# Reading a Nanobody Interface on the Copper-Sensing Repressor CsoR

A lone arginine, in a loop between two helices, gives this site its character: it is a positive charge with an acidic residue close by, so a binder must satisfy both. The target is CsoR, a bacterial repressor that lets go of DNA when it binds copper.

Target sequence: MLADHKSVKRKLNIIKGQIEGLINMVDEDRYCIEISDQVLAAIGLLKSVNKEVINAHLEGCVVKALNSSNEDEIKAKIDEISTTLNKLLK

The binder is a nanobody, a single antibody domain that makes most of its contacts through three loops, CDR1 to CDR3.

Starting nanobody: QVQLVESGGGLVRTGGSLRLSCAASGSDYGYYIFKWYRQAPGLQREWIATIAEGVPISYASSVEGRFTGSRENEETVYLYLNNLEPEDTAVYYCEVFDAESKRFYWGQGTQVTVSS

Folding the sequences together gives this model.
Amino acid sequence: MLADHKSVKRKLNIIKGQIEGLINMVDEDRYCIEISDQVLAAIGLLKSVNKEVINAHLEGCVVKALNSSNEDEIKAKIDEISTTLNKLLK
Amino acid sequence: QVQLVESGGGLVRTGGSLRLSCAASGSDYGYYIFKWYRQAPGLQREWIATIAEGVPISYASSVEGRFTGSRENEETVYLYLNNLEPEDTAVYYCEVFDAESKRFYWGQGTQVTVSS
Repeated sequence: MLADHKSVKRKLNIIKGQIEGLINMVDEDRYCIEISDQVLAAIGLLKSVNKEVINAHLEGCVVKALNSSNEDEIKAKIDEISTTLNKLLK
Repeated sequence: QVQLVESGGGLVRTGGSLRLSCAASGSDYGYYIFKWYRQAPGLQREWIATIAEGVPISYASSVEGRFTGSRENEETVYLYLNNLEPEDTAVYYCEVFDAESKRFYWGQGTQVTVSS
């Protein structure tokens, strides 16, 4: 993974804490909108993690394609970029 | 340990405005989920708004359109109270959730009093 490992892990640890907080809110029978808002916060951070991981990968593919003199390798990296973008758009 | 500092309460006339603030510190993550509550005398504590990064702010129906939450930064939020009515008289509380400690922290509350 080309993305910064410390940054990705920090966000994942925050999300883990948010999930534990959600379990406690359910046990306390908190108002449903409060629970929903914390669910949405966790979803937002998960999307941020995915964006960070994929953006670093795409940057690596572009750099390798630009530095290659092999047309087959360039095509393979362009195909990988296209596949990765399709996963993000689903 | 997370520390909270609340401020901004006071006495205003009907139709007046106030700004409440809540600042949290003490987490290594620096990531907090803020909530505003209020409690009128003899009533149950009422959720008002939740402020979290990347999430549209939700409001209780009793205050929607009159109250506005905002985030100054990761550690400070505001609640703007507009078009205040006597029914808005309450102690207003800030709560924060800290993902590092996995705990909820409450402020001491700030009194808002709306006179006729």

Both chains are numbered sequentially. The arginine is target R30, and its acidic neighbor is E34. In the starting design, binder E95 pairs with R30, while binder K35 pairs with E34. Binder F97 covers G17, Q18 and G21 on a helix, and binder T50 and S58 reach D37 on another.

The structures and the direction of every change in binding come from computation, and no measurement has confirmed them. Each round applies its replacements to the best design so far. When several arrive together, none can be credited or blamed alone.

## 1. Y29D, G30Y, F97G, F104D

Two replacements fall in CDR1 (Y29D, G30Y) and two in CDR3 (F97G, F104D). The variant ranks far worse, and the best design so far stays as it was. Y29 had rested on target N13 and I14, with a backbone hydrogen bond to R10; F104 had covered M25 and R30. The model no longer places the nanobody dependably, so the new contacts can't be read. One likely factor is F97G, since glycine has no side chain to cover G17, Q18 and G21.

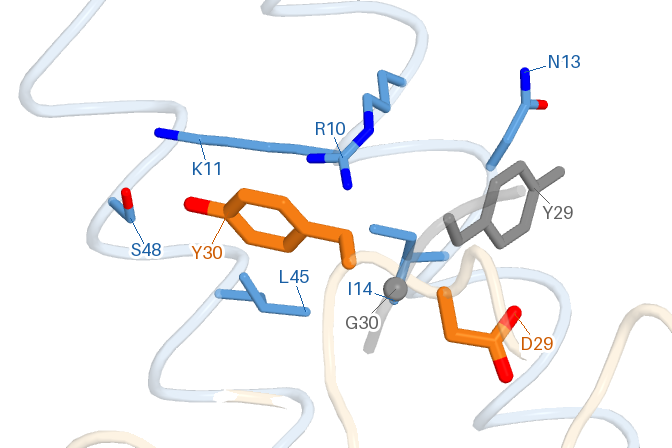
Y29D and G30Y laid onto the earlier design's pose, near target R10, K11, N13, I14, L45 and S48, with the old side chains gray, the new ones orange and the target's residues blue. Dashes in these pictures mark polar contacts in a single prediction; the text counts only contacts that most of the models share.

## 2. Y29H, Y31W, I33L, V55T

Three CDR1 positions change, along with V55 in CDR2. By the model, this version is far less likely to bind, and it is set aside. Before the change, Y31 touched target I14, I33 lay against Q18 and Q38, and V55 met L40 and A41. No trustworthy arrangement replaces those contacts. V55T may contribute, because threonine is more polar than valine and faces a greasy patch.

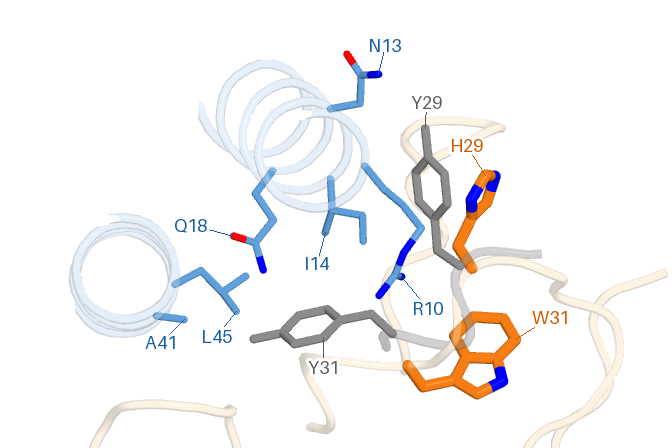
Y29H and Y31W, with target R10, N13, I14, Q18, A41 and L45.

## 3. F97S, F104W

Both replacements are in CDR3. The result is far inferior by the score, so F97 and F104 remain. F97 spans target G17, Q18 and G21; F104 sits on M25 and R30. The predicted complex loses its definition here too. Serine is much smaller than phenylalanine and polar, which probably leaves the helix surface poorly covered, though F104W may matter as well.

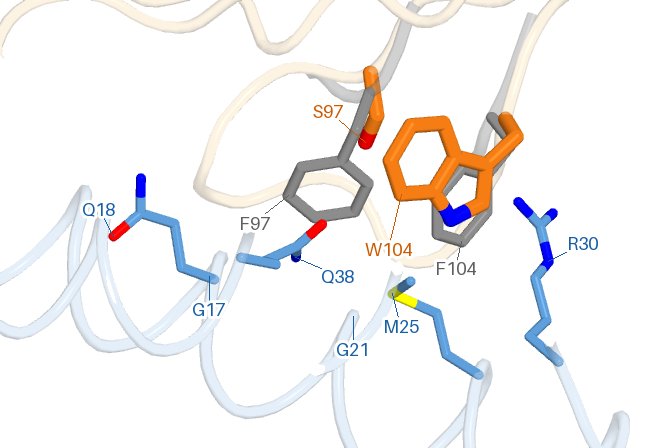
F104W and F97S laid onto the earlier design's pose, with target G17, Q18, G21, M25, R30 and Q38.

## 4. Y31F, S58T, K102R, F104Y

These four replacements, spread over all three loops, are conservative. Even so, the modelled interaction gets much weaker, and the best design so far is unchanged. S58 had a hydrogen bond to target D37, and K102 a salt bridge with E20. K102R keeps the positive charge and S58T keeps a hydroxyl, yet the model can't place the variant with confidence. The earlier contacts don't explain so large a drop.

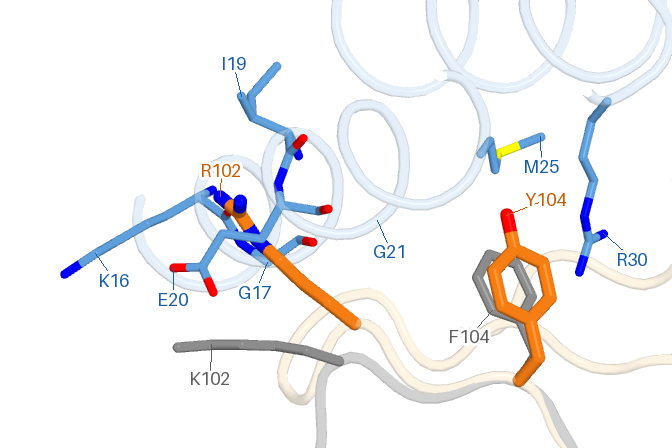
K102R and F104Y laid onto the earlier design's pose, with target K16, G17, I19, E20, G21, M25 and R30.

## 5. T50N, E95T, F97N, F104Y

One CDR2 residue and three in CDR3 are replaced. This variant ranks much worse than the best design so far, which is kept. T50 had held target D37 by a hydrogen bond and close packing, and E95 had formed a salt bridge with R30. The new binding mode is too uncertain to interpret. E95T removes the negative charge that answers R30, a plausible part of the loss.

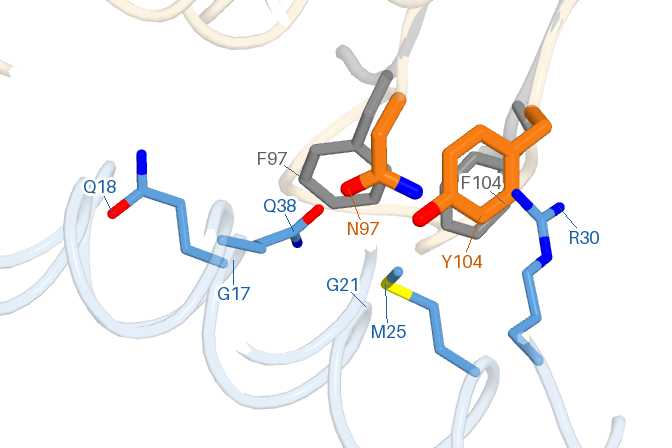
F97N and F104Y laid onto the earlier design's pose, with target G17, Q18, G21, M25, R30 and Q38.

## 6. K35R, F97Y, K102Y, F104R

K35R is in CDR1; the other three are in CDR3. Together they make a design far less likely to bind, by the model, and none is carried forward. K35 had paired with target E34 while lying near the like charge of R30, and K102 had paired with E20. The prediction offers no reliable pose to compare. K102Y gives up the positive charge facing E20, which may hurt, but the round can't separate its four replacements.

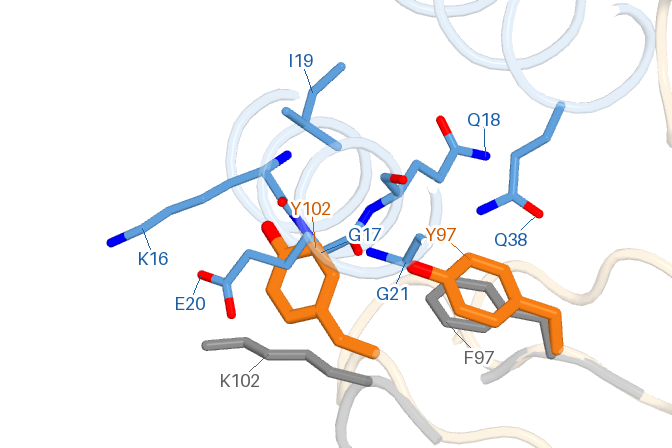
K102Y and F97Y laid onto the earlier design's pose, with target K16, G17, Q18, I19, E20, G21 and Q38.

## 7. Y31F, F97W, K102R, F104Y

Here Y31 in CDR1 changes with three CDR3 residues. The outcome is far inferior by the score, and the best design so far stands. All four positions keep their broad chemistry: three remain aromatic and one remains positive. They had covered target I14, the G17 to G21 stretch, E20, and the M25 and R30 pair. The model finds no dependable replacement for that arrangement, and the old contacts don't reveal why.

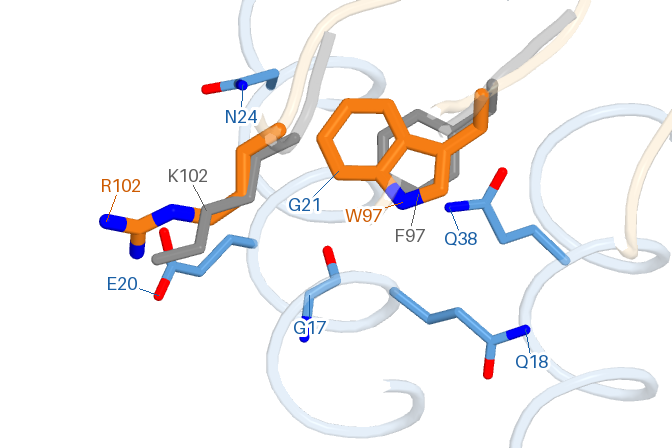
F97W and K102R laid onto the earlier design's pose, with target G17, Q18, E20, G21, N24 and Q38.

## 8. Y31S, S58M

One replacement is in CDR1 and one in CDR2. The pair ranks far worse, so Y31 and S58 stay. Y31 had rested on target I14, and S58 had a hydrogen bond to D37. The variant's placement is again unreliable. Methionine lacks the hydroxyl that serine can offer an acidic partner, so S58M may be costly, although Y31S also trades a large ring for a small side chain.

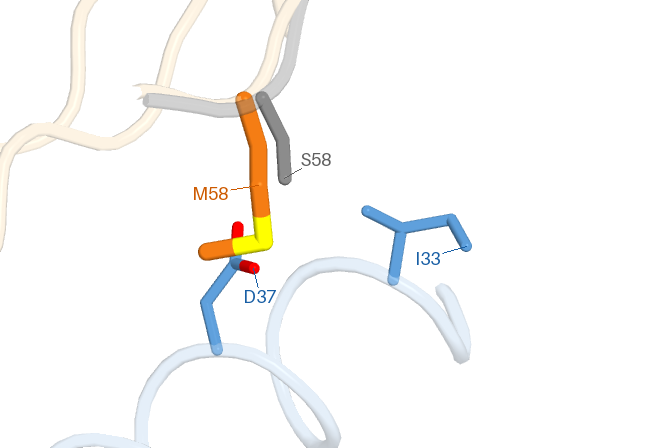
S58M laid onto the earlier design's pose, with target I33 and D37.

## 9. Y31D, T50K, V55I, F97L

Replacements touch every loop: Y31D in CDR1, T50K and V55I in CDR2, F97L in CDR3. The modelled interaction gets much weaker, and the best design so far is retained. Y31 had met target I14, T50 had met D37, V55 had met L40 and A41, and F97 had covered G17, Q18 and G21. No confident geometry emerges for the new set. Y31D sets a charge against nonpolar I14, a probable handicap.

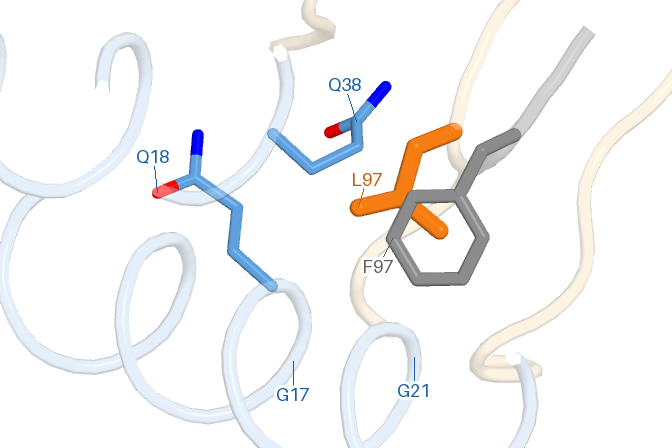
F97L, with target G17, Q18, G21 and Q38.

## 10. Y29N, I33F, T50S, V55I

Two replacements lie in CDR1 and two in CDR2. By the score the variant is inferior, and it is not kept. This time the contacts can be followed. N29 still touches target I14 but loses N13 and the backbone hydrogen bond to R10. F33 leaves Q18, keeps Q38, and adds D37 and A41. S50 holds D37 just as T50 did, and I55 adds D37 to L40 and A41. Contacts are traded as much as lost, so they don't settle the cause.

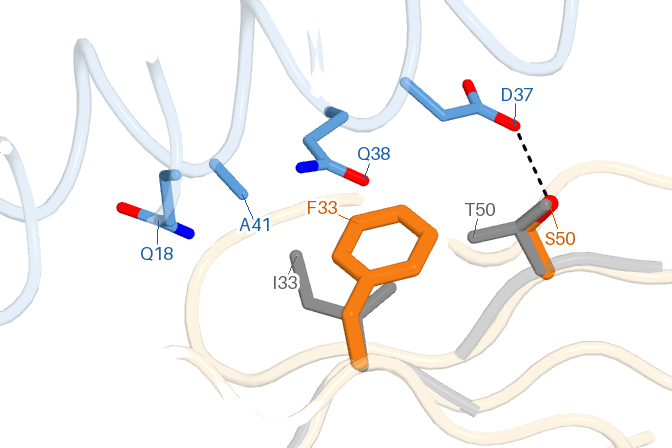
I33F and T50S, with target Q18, D37, Q38 and A41.

## 11. Y31L, K35R

Both replacements are in CDR1. The variant ranks better and becomes the best design so far, carrying L31 and R35. L31 no longer holds steadily to the target, whereas Y31 had touched I14. R35 gives up the salt bridge with target E34 but hydrogen-bonds to that residue's backbone and to Q38, still near the like charge of R30. Nearby, D28 gains a backbone hydrogen bond to R10, Y32 reaches I14, and I33 adds A41. Arginine can make several hydrogen bonds at once, which may favor K35R, but Y31L came with it.

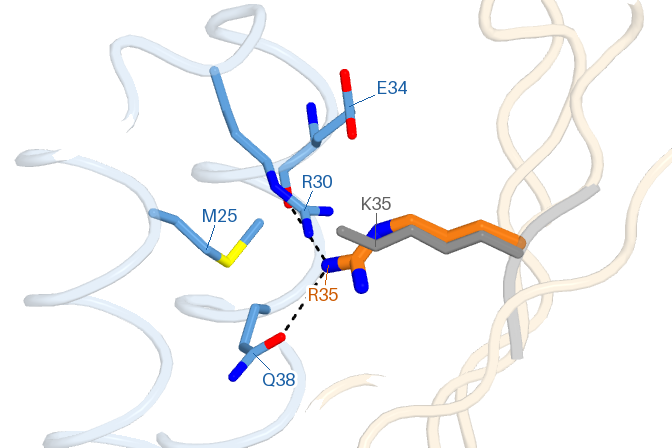
K35R, with target M25, R30, E34 and Q38.

## 12. F97Y, E100D

Two CDR3 residues are replaced. This version is less likely to bind, by the model, so F97 and E100 remain. Y97 still lies on target G17 and G21 and adds hydrogen bonds to their backbones, but it leaves Q18. Neither E100 nor D100 has a steady contact, and I33 also drops Q18. On paper Y97 gains polar contacts, so the listed interactions don't account for the decline.

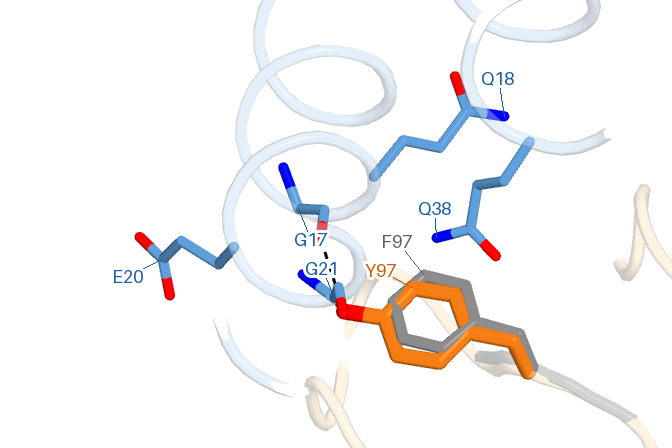
F97Y, with target G17, Q18, E20, G21 and Q38.

## 13. Y29F, Y32I, R35N, E95N

Three replacements are in CDR1 and one in CDR3. The modelled interaction becomes much weaker, and the best design so far holds. R35 had bonded to target Q38 and the backbone of E34, Y32 had touched I14, and E95 had paired with R30. The nanobody's position is now too poorly defined to trace what follows. Asparagine is neutral, so E95N loses the charge attraction to R30, one likely contributor.

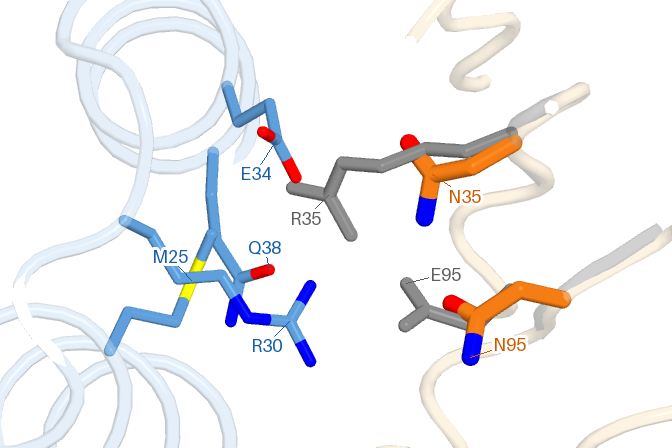
R35N and E95N laid onto the earlier design's pose, with target M25, R30, E34 and Q38.

## 14. I33L, R35K, F97W, K102R

CDR1 and CDR3 take two replacements each. The variant ranks worse and is dropped. The whole pose shifts. L33 swaps target Q18, Q38 and A41 for D37, and K35 now pairs with D37. W97 leaves the G17 to G21 stretch for Q38, while R102 trades its salt bridge with E20 for contact with G17, including a backbone hydrogen bond. Losing the charge pairing at E20 may be part of the cost, but the shift blurs individual effects.

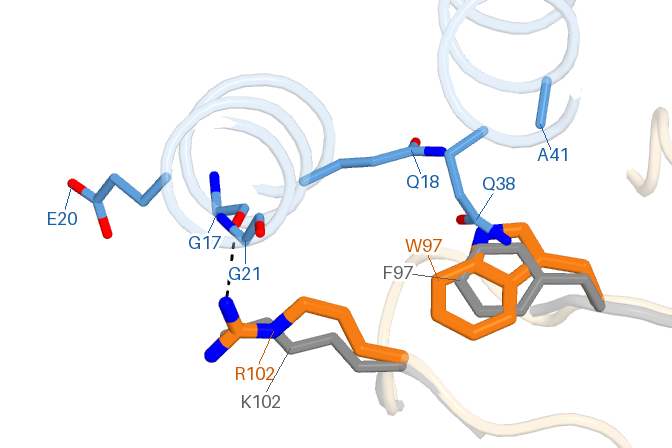
F97W and K102R, with the old binder laid onto the new pose, near target G17, Q18, E20, G21, Q38 and A41.

## 15. Y29F, I33L, E53Q, A99V

The replacements span CDR1, CDR2 (E53Q) and CDR3 (A99V). The result is far inferior by the score, leaving the best design so far in place. F29 loses steady contact with the target. L33 keeps Q38 but not Q18 or A41, and V99 keeps I14 but not G17. E53 had hardly met the target, and Q53 doesn't. D28 loses its backbone bond to R10, though R35 now packs against E34. This general thinning may underlie the drop.

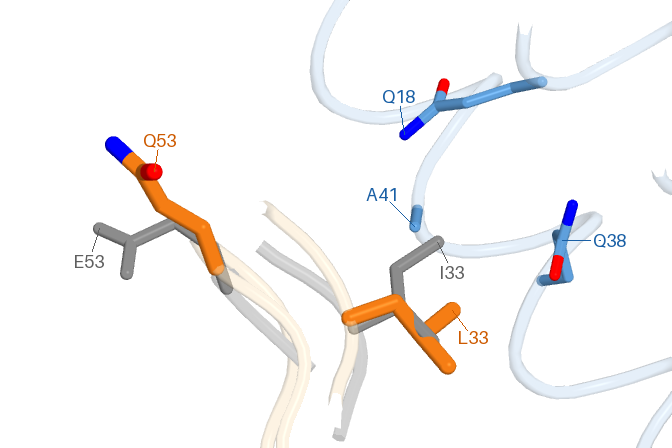
I33L and E53Q, with target Q18, Q38 and A41.

## 16. G30R, L31Y, S58R, F97Y

Two replacements are in CDR1, one in CDR2 and one in CDR3; L31Y restores the starting tyrosine. The variant is superior by the score and becomes the best design so far, with all four carried forward. Y31 meets target I14 and L45. R58 pairs with D37 and hydrogen-bonds to S36, where S58 had only a hydrogen bond to D37. Y97 bonds to the backbones of G17 and G21. Binder R30 has no steady contact. D28 and E100 form salt bridges with R10, while the backbone bonds to R10 disappear. The new charge pairing at D37 probably helps, though the round can't isolate it.

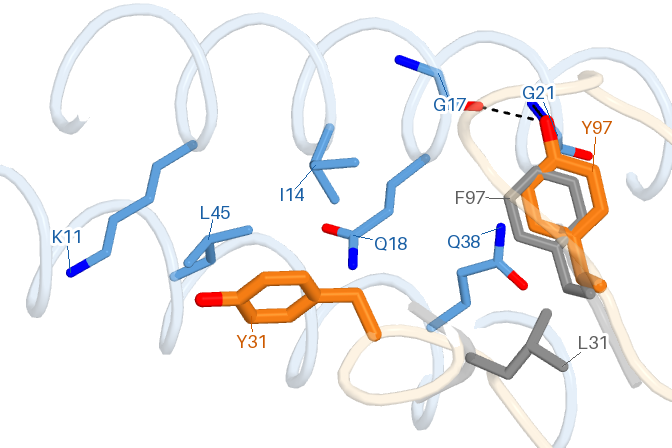
F97Y and L31Y, with target K11, I14, G17, Q18, G21, Q38 and L45.

## 17. R58K, E95R

One replacement is in CDR2, the other in CDR3. The pair ranks far worse, so R58 and E95 are retained. R58 had paired with target D37 and bonded to S36; E95 had paired with R30. The model can't fix the variant's position. E95R faces target R30 with a like charge, so repulsion is a reasonable suspect, and the effect of R58K stays hidden behind it.

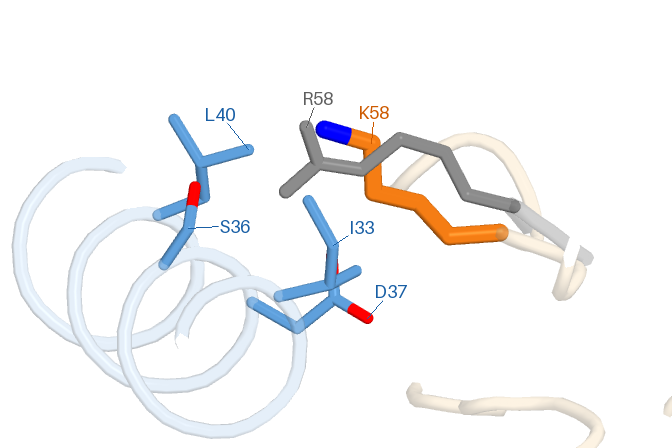
R58K laid onto the earlier design's pose, with target I33, S36, D37 and L40.

## 18. Y31R, E53I, Y97W, F104W

CDR1 and CDR2 each take one replacement, and CDR3 takes two. By the model this design is far less likely to bind, and nothing is carried forward. R31 still touches target I14 and L45 but comes near K11. W97 keeps its packing and the bond to G17's backbone, losing the one to G21. W104 still covers M25 and R30, and I53, like E53, makes no steady contact. R35 gains a salt bridge with E34 but leaves M25. Like charges at R31 and K11 may contribute; otherwise the surviving contacts explain little of so large a loss.

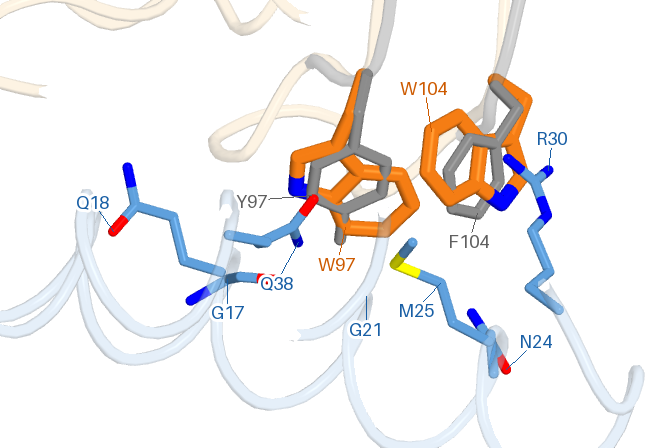
Y97W and F104W, with target G17, Q18, G21, N24, M25, R30 and Q38.

## 19. R58T, K102G

One replacement is in CDR2 and one in CDR3. The modelled interaction gets weaker, and the best design so far is kept. T58 still packs against target D37 and hydrogen-bonds to it, but loses S36 and the salt bridge. G102 has no steady contact, where K102 had met G17 and paired with E20. Both replacements remove a positive charge facing an acidic residue, which plausibly explains the decline.

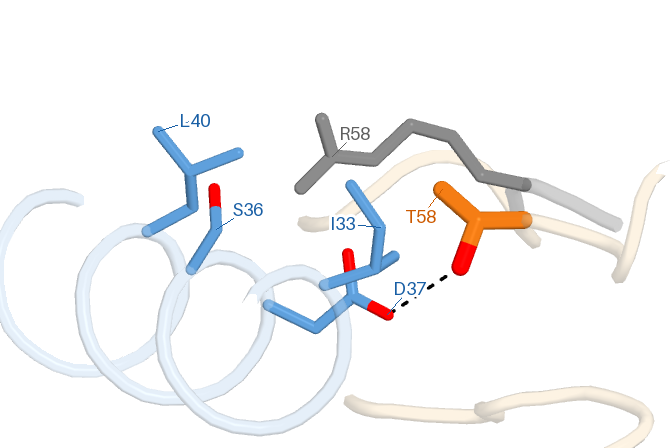
R58T, with target I33, S36, D37 and L40.

## The best design overall

The overall best is the design from round 16. It differs from the start by G30R, K35R, S58R and F97Y, and it ranks far better than the start, with moderate confidence in its predicted interface.

Final nanobody: QVQLVESGGGLVRTGGSLRLSCAASGSDYRYYIFRWYRQAPGLQREWIATIAEGVPIRYASSVEGRFTGSRENEETVYLYLNNLEPEDTAVYYCEVYDAESKRFYWGQGTQVTVSS

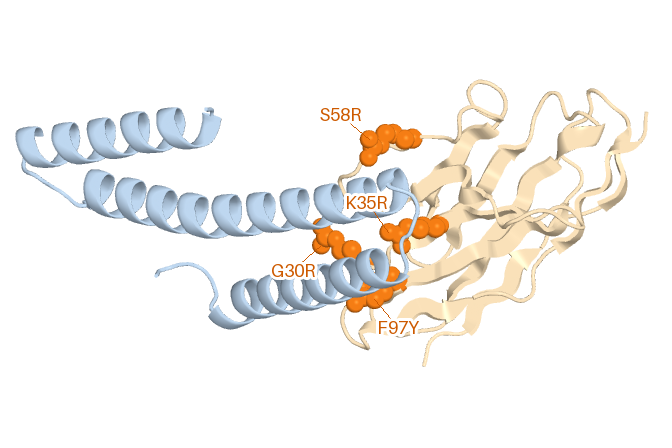
The whole final complex, with the target pale blue, the binder pale orange, and the side chains that differ from the start shown as orange spheres.

## What this target wants from a binder

The predictions favor matching charge with opposite charge. Binder E95 faces target R30, and every round that replaces it, with T, N or R, ranks far worse. K102 faces E20; R, Y and G there all appear in losing rounds, so positive charge alone may not be enough. At position 58, arginine reaches both D37 and S36 in the best design, while T, M and K appear only in losing rounds.

At position 35, arginine looks useful for bonding to Q38 and the backbone of E34, but it also appears in a losing round. Position 97 needs a side chain that covers G17 and G21. Tyrosine does this in the best design, yet it loses in other company, so its value depends on context. G, S, N, L and W have no success there.

F104, over M25 and R30, is best left as phenylalanine: Y, W, D and R all fall in losing rounds. The predictions also favor keeping Y29, I33, T50, V55 and A99. At position 31, tyrosine reaches I14 and L45, and leucine is tolerated in one improving round, while charged D and R are best avoided.

Every round combines replacements, so these are leanings rather than proofs. Testing K35R, S58R and F97Y one at a time would show which of them matters.